An arginine-rich protein surface poses a chemical problem: a binder must accommodate long, positively charged side chains while finding enough nonpolar surface to bury. The target here was the protein component of ribonuclease P from a Bacillota bacterium, and the site mixed arginines with aromatic and small aliphatic residues. The starting design was a 78-residue minibinder with three helices.

Target sequence: MGLPREMRLRRGADYRRAFAYGRRKANRLLTLYYLKNDQRVSRVGLVLGRRVGNAVQRNKVRRRLQEILRGRWNEIKDGRDLVLVVRKEAKDADFRQLAQAVADLTARAGLTKGDQDGMDDGSLEVDGGRP

Starting binder: EEEEKLSPEEEERILRHFASSKDPRFSKEDFEDFVGEEGGGGAAAEPDPDDEDDVFYYNAMKDIMRLRKKLERRLAAQ

In silico complex, binder last:
Amino acid sequence: MGLPREMRLRRGADYRRAFAYGRRKANRLLTLYYLKNDQRVSRVGLVLGRRVGNAVQRNKVRRRLQEILRGRWNEIKDGRDLVLVVRKEAKDADFRQLAQAVADLTARAGLTKGDQDGMDDGSLEVDGGRP
Amino acid sequence: EEEEKLSPEEEERILRHFASSKDPRFSKEDFEDFVGEEGGGGAAAEPDPDDEDDVFYYNAMKDIMRLRKKLERRLAAQ
């Protein structure tokens, strides 16, 4: 099951902006470029090259990453553009390894919403209180 | 051929950003991701023409690498 169109980067200029102005984090499997956008929603591009394997292998990795991103998307801060570049070392990565790689990058990039339940230092006034 | 090209104004904005940022010019990691460990523009570096995201990545990164080199030349000329 692929990513919804509203979750996807769809223009080359969006990629260029991410590379020109964005920040970069990397691990063994993935490189992430990210920046704030002027949209209300976050968007992501998945880049796989032929170095990751043949078309079957690339589609398998793509589908796993799409599932991982779909499952975590509500935890990702809004208003961000992300580009995930898949490195050749991901060719043989299983689902758990890819999920850990995504989690590592999003955490190090500060892209996770305040997902700590109960970390309410006064920044989440709607938590059980009157608006 | 409806792709948006870099305007001279956008190029200058990006060059100004590179000059003011603390990011390394021609980052080794960016270069290795783009060209691969074997170096050069071999077949492994070419985008898959059937993968739109790969084409977008390739074209955008070519622009960025060109602009980083342009800044390097400007700084060397003092």

All structures and effects on binding were estimates from a prediction model, not measurements. Each variant was built on and compared with the reference, the best design up to that point, which was initially the starting binder. Replacements always refer to the binder.

## Variant 1

With E1Q at the N-terminus and F56M and A60T in helix 3, predicted affinity fell sharply. F56 had lain against target R10, R11, G12 and Y15, whereas methionine reached only Y15. Threonine lost alanine's contact with that tyrosine, suggesting that its branched side chain fitted poorly. Position 1 made no lasting contact in either form.

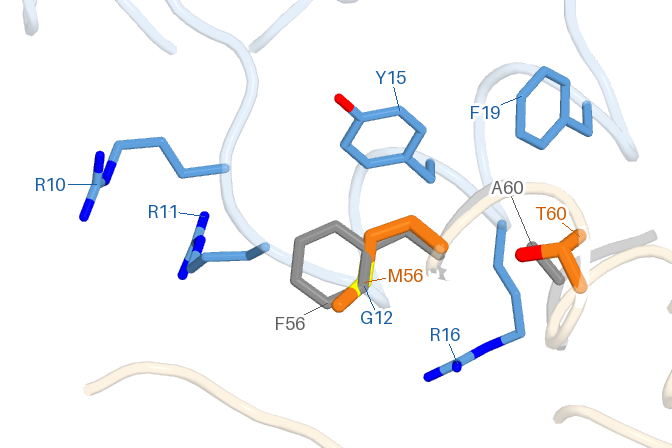
F56M and A60T near target R10, R11, G12, Y15, R16 and F19, with old side chains gray, new ones orange and target residues blue. Here and below, any dashes link polar atoms that lie close in one sampled model; the description keeps to bonds found in a majority of the models.

## Variant 2

Once F26N (helix 2) and A60S were introduced, the modelled interaction weakened greatly. Asparagine gained a hydrogen bond to target R87, but the binder shifted, and serine touched only Y15 where alanine had also met R16 and F19. Either replacement could have caused the shift.

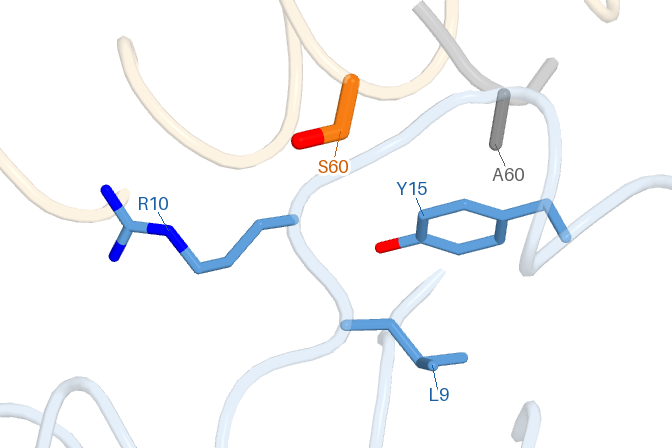
A60S beside target L9, R10 and Y15, with the old binder laid onto the new pose.

## Variant 3

With R13M and I14M in helix 1, the binder ranked alongside the reference in predicted binding and was not adopted. Position 13 only grazed target Y21 either way. M14 preserved isoleucine's nonpolar contacts with target A20 and Y21 and also reached R16, although binder E10 lost its salt bridge to that arginine.

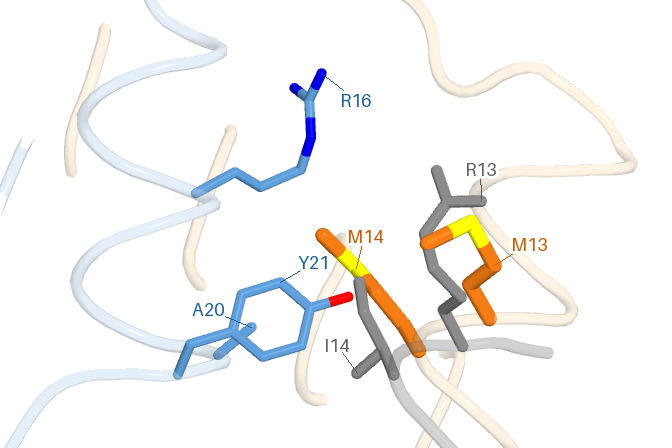
I14M and R13M near target R16, A20 and Y21.

## Variant 4

I14Q, the loop replacement E37Q and D63R in helix 3 made a looser predicted binder. Polar glutamine at 14 lost target A20 and scarcely reached Y21, while position 37 gave up a marginal contact with K88. D63R turned a salt bridge with target R16 into a close approach of two positive charges, a plausible penalty.

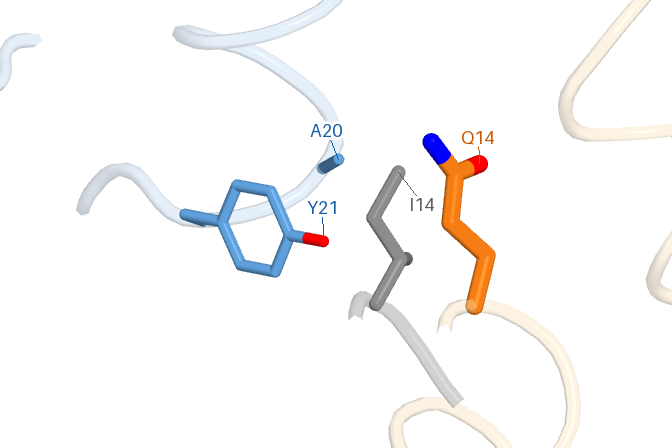
I14Q beside target A20 and Y21.

## Variant 5

For L6I, in the N-terminal loop, together with I14K, computed affinity dropped steeply. Isoleucine lost leucine's contact with target R16, and lysine kept Y21 but not A20. The binder shifted, and its H17 and I64 also left those last two residues, suggesting that this nonpolar patch had loosened as a whole.

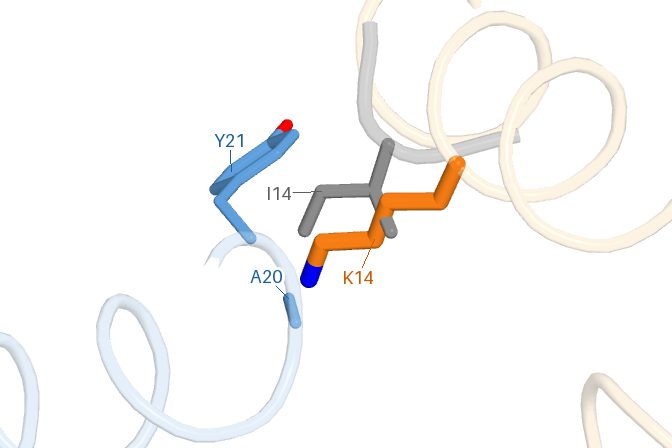
I14K beside target A20 and Y21.

## Variant 6

When I14D, D33S (helix 2) and F56Y were introduced, the predicted interaction weakened. Tyrosine kept phenylalanine's contacts and added a hydrogen bond to the backbone of target R10. D14 bonded to target Y21, and the backbone of S33 to R51. These gains perhaps failed to repay the loss of position 14's contact with A20 and of the salt bridge from binder E10 to R16.

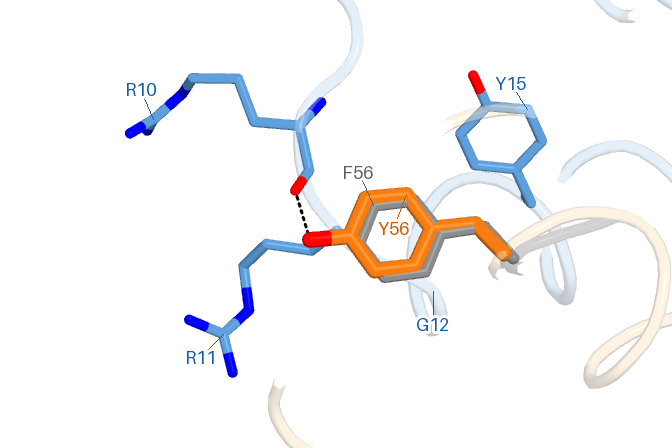
F56Y among target R10, R11, G12 and Y15.

## Variant 7

With E52F, F56M and I64M, all in helix 3, the binder ranked above the reference in predicted binding and succeeded it. M56 again reached only target Y15, but F52 now covered R10, which glutamate had not engaged; aromatic rings can lie favorably against arginine. M64 extended isoleucine's contact with target A20 to R16 and F19. F56M was thus tolerable in this company, although no replacement could be credited alone.

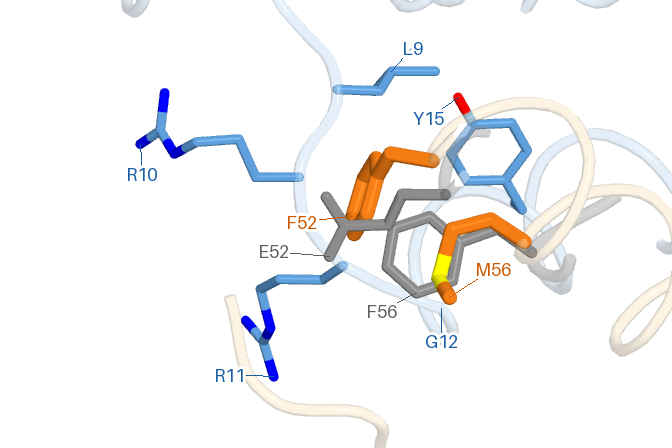
F56M and E52F near target L9, R10, R11, G12 and Y15.

## Variant 8

F18M in helix 1 and P47A in the loop before helix 3 loosened the modelled binding. Methionine lost the ring's contact with target A20, alanine lost proline's faint contact with R50, and the binder shifted. Both replacements removed rigid groups, which may have helped hold it in position.

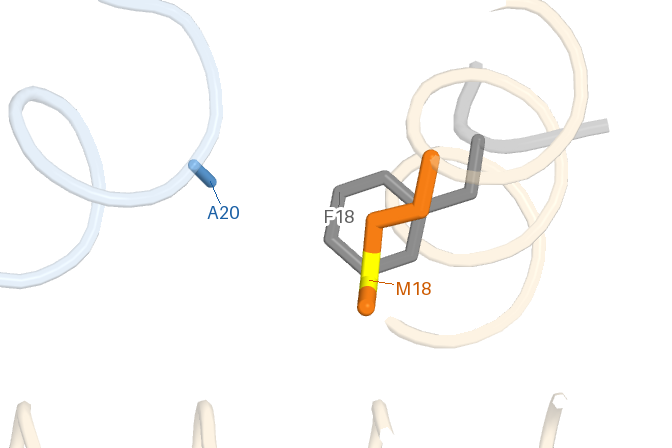
F18M near target A20.

## Variant 9

For F26K, F52P and A60N, predicted affinity was far lower. In the reference, F26 had met target F19 and Y33, F52 had met R10, and A60 had nestled against Y15, R16 and F19. The variant could not be placed reliably, so the cause remained uncertain, although a larger, polar residue at 60 might well have been hard to accommodate.

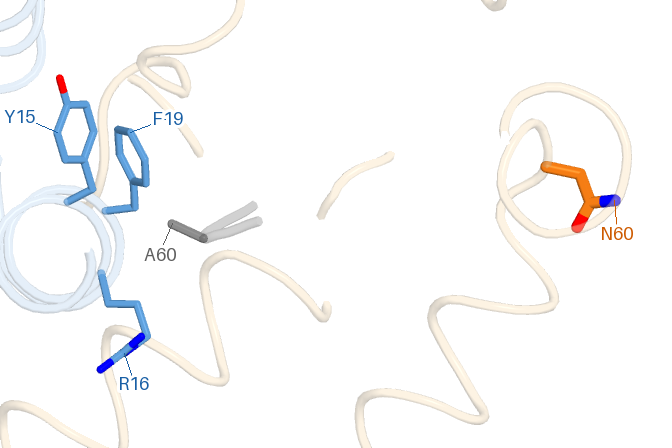
A60N near target Y15, R16 and F19, with the variant laid onto the earlier design's pose.

## Variant 10

Once D53Y, M56A and M61Y entered helix 3, the computed interaction became much weaker. D53 had hydrogen-bonded to target Y15 and the backbone of L46; tyrosine bonded to R8 instead. A56 still touched target Y15, and also R11, but Y61 lost methionine's contacts with F19 and Y33. Both tyrosines may have been too bulky for their sites.

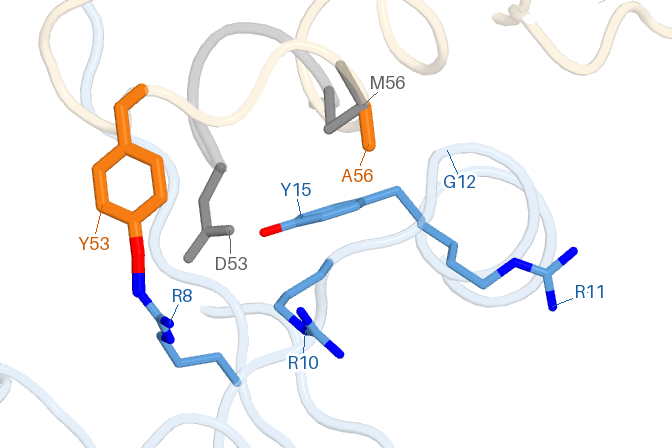
D53Y and M56A near target R8, R10, R11, G12 and Y15, with the old binder laid onto the new pose.

## Variant 11

With Y57F and E72L in helix 3, predicted binding stood level with the reference, which was retained. Phenylalanine met target F19, V47 and V85 just as tyrosine had, implying that the hydroxyl was dispensable in this hydrophobic spot. Position 72 stayed clear of the target.

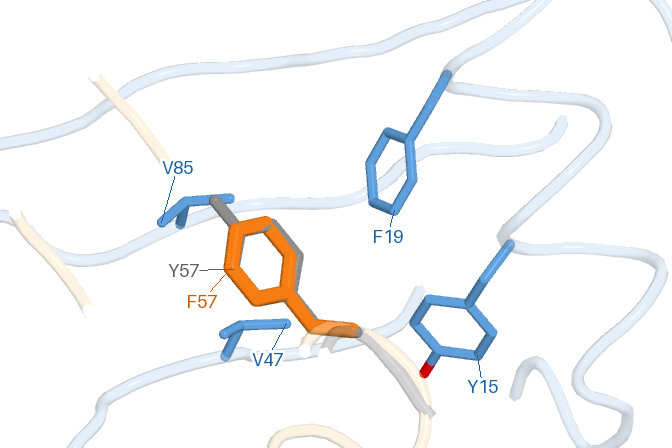
Y57F among target Y15, F19, V47 and V85.

## Variant 12

E3Y in the N-terminal loop and F18W made a tighter predicted binder, which became the reference. Glutamate had made no lasting contact, whereas tyrosine lay against target G12 and R16 and hydrogen-bonded to the latter. Tryptophan kept the contact with target A20 and added a hydrogen bond to its backbone. Each offered a ring and a polar group together, so either could have contributed.

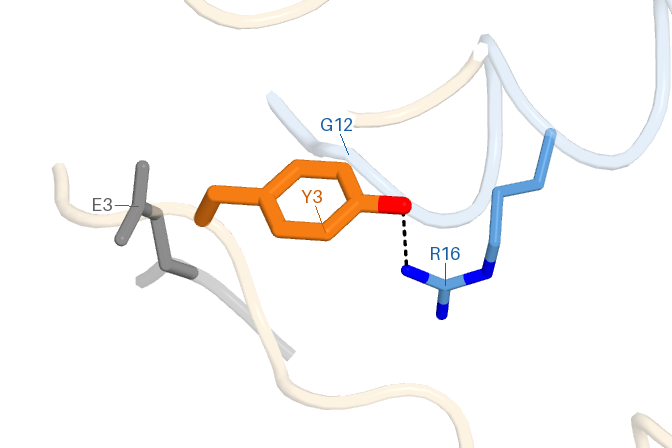
E3Y beside target G12 and R16.

## Variant 13

For the loop replacement E46R with A60S, computed affinity was essentially unchanged, and the reference stayed. Position 46 bonded to target R50 through its own backbone, which survived the charge reversal. Serine this time kept alanine's contacts with target Y15, R16 and F19, suggesting that the loss in variant 2 involved F26N or the different surrounding sequence.

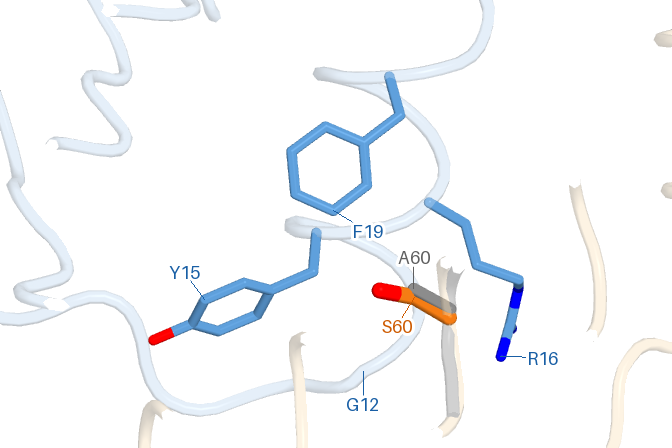
A60S among target G12, Y15, R16 and F19.

## Variant 14

When W18L and D30I (helix 2) were introduced, the modelled interaction weakened. Leucine, like methionine earlier, lost target A20. Isoleucine reached target F19 but could not reproduce aspartate's salt bridge to R24 or hydrogen bond to Y33, apparently a poor exchange.

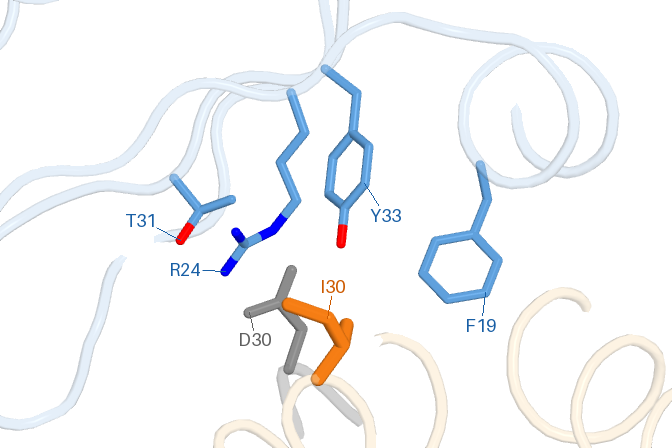
D30I near target F19, R24, T31 and Y33.

## Variant 15

With Y3E, I14L and H17F (helix 1), the binder ranked far below the reference in predicted binding. L14 and F17 preserved their predecessors' contacts around target Y21. Position 3, however, let go of target G12 and R16, and binder E10 also lost R16. Uncovering that arginine probably contributed, although the reversion was not tested alone.

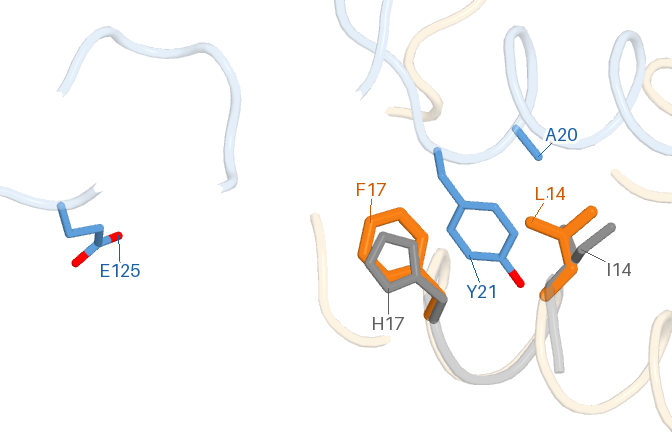
I14L and H17F with target A20, Y21 and E125.

## Variant 16

D33I and M64Y made the predicted binding much looser. Position 33 kept its backbone hydrogen bond to target R51. Tyrosine at 64 only brushed target F19, where methionine had fitted against R16, F19 and A20, so the rigid ring was the likelier cause.

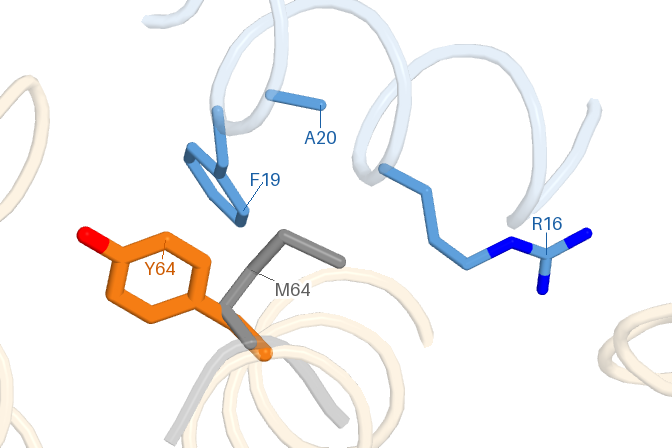
M64Y near target R16, F19 and A20.

## Variant 17

For R25E and S27L in helix 2, with Y57F, predicted affinity rose, and the variant became the reference. R25 had touched target A20 and Y21 but sat close to the like-charged R23; glutamate made no lasting contact. Leucine exchanged serine's contact with target R24 and backbone bond to Y33 for nonpolar packing against F19 and Y33. F57 kept the same partners and had appeared neutral before, pointing to charge relief, the new packing, or both.

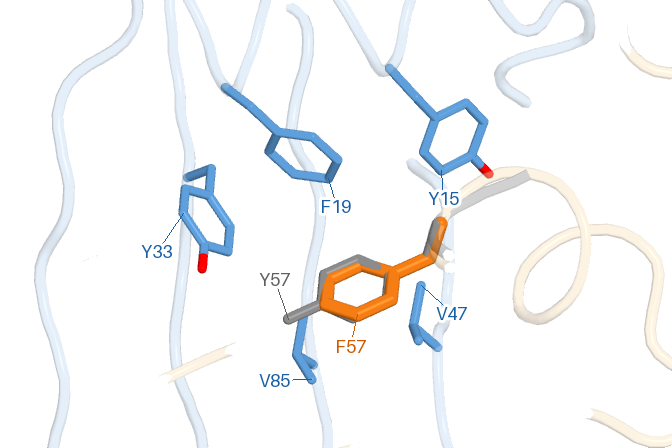
Y57F among target Y15, F19, Y33, V47 and V85.

## What the target favored

Variant 17 was the best design overall, with a confidently modelled interface and far better predicted binding than the start. It carried E3Y, F18W, R25E, S27L, E52F, F56M, Y57F and I64M.

Final binder: EEYEKLSPEEEERILRHWASSKDPEFLKEDFEDFVGEEGGGGAAAEPDPDDFDDVMFYNAMKDMMRLRKKLERRLAAQ

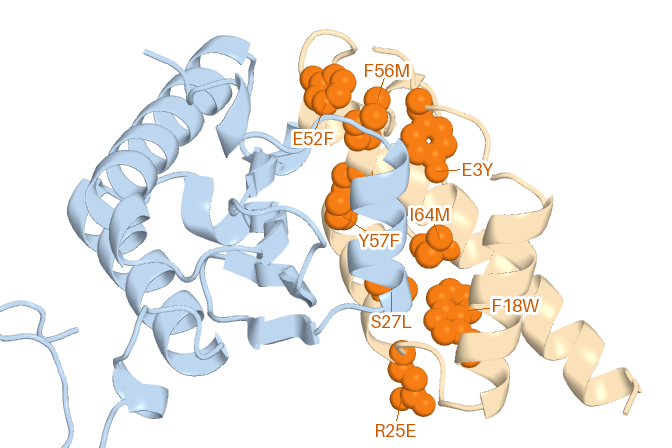
The final complex, with the target pale blue, the binder pale orange and side chains differing from the start as orange spheres.

The predictions favored nonpolar coverage of target Y15, F19, A20, Y21, Y33 and V47. The binder supplied it with aliphatic side chains at 14 and 27, aromatic rings at 18 and 57, flexible methionines at 56, 61 and 64, and a small residue at 60. Binder Y3 and F52 lay against target R16 and R10. Carboxylates supplied the polar complement: binder D53 bonded to target Y15 and the L46 backbone, while E4, E10, D30, D48 and D51 paired with target arginines.

Because replacements came in groups, the warnings were also inferences. The predictions disfavored polar residues at binder position 14, loss of the rings at 3 and 18, tyrosine at 53, 61 or 64, anything larger than serine at 60, loss of the aspartate at 30, and positive charge close to the target's arginines.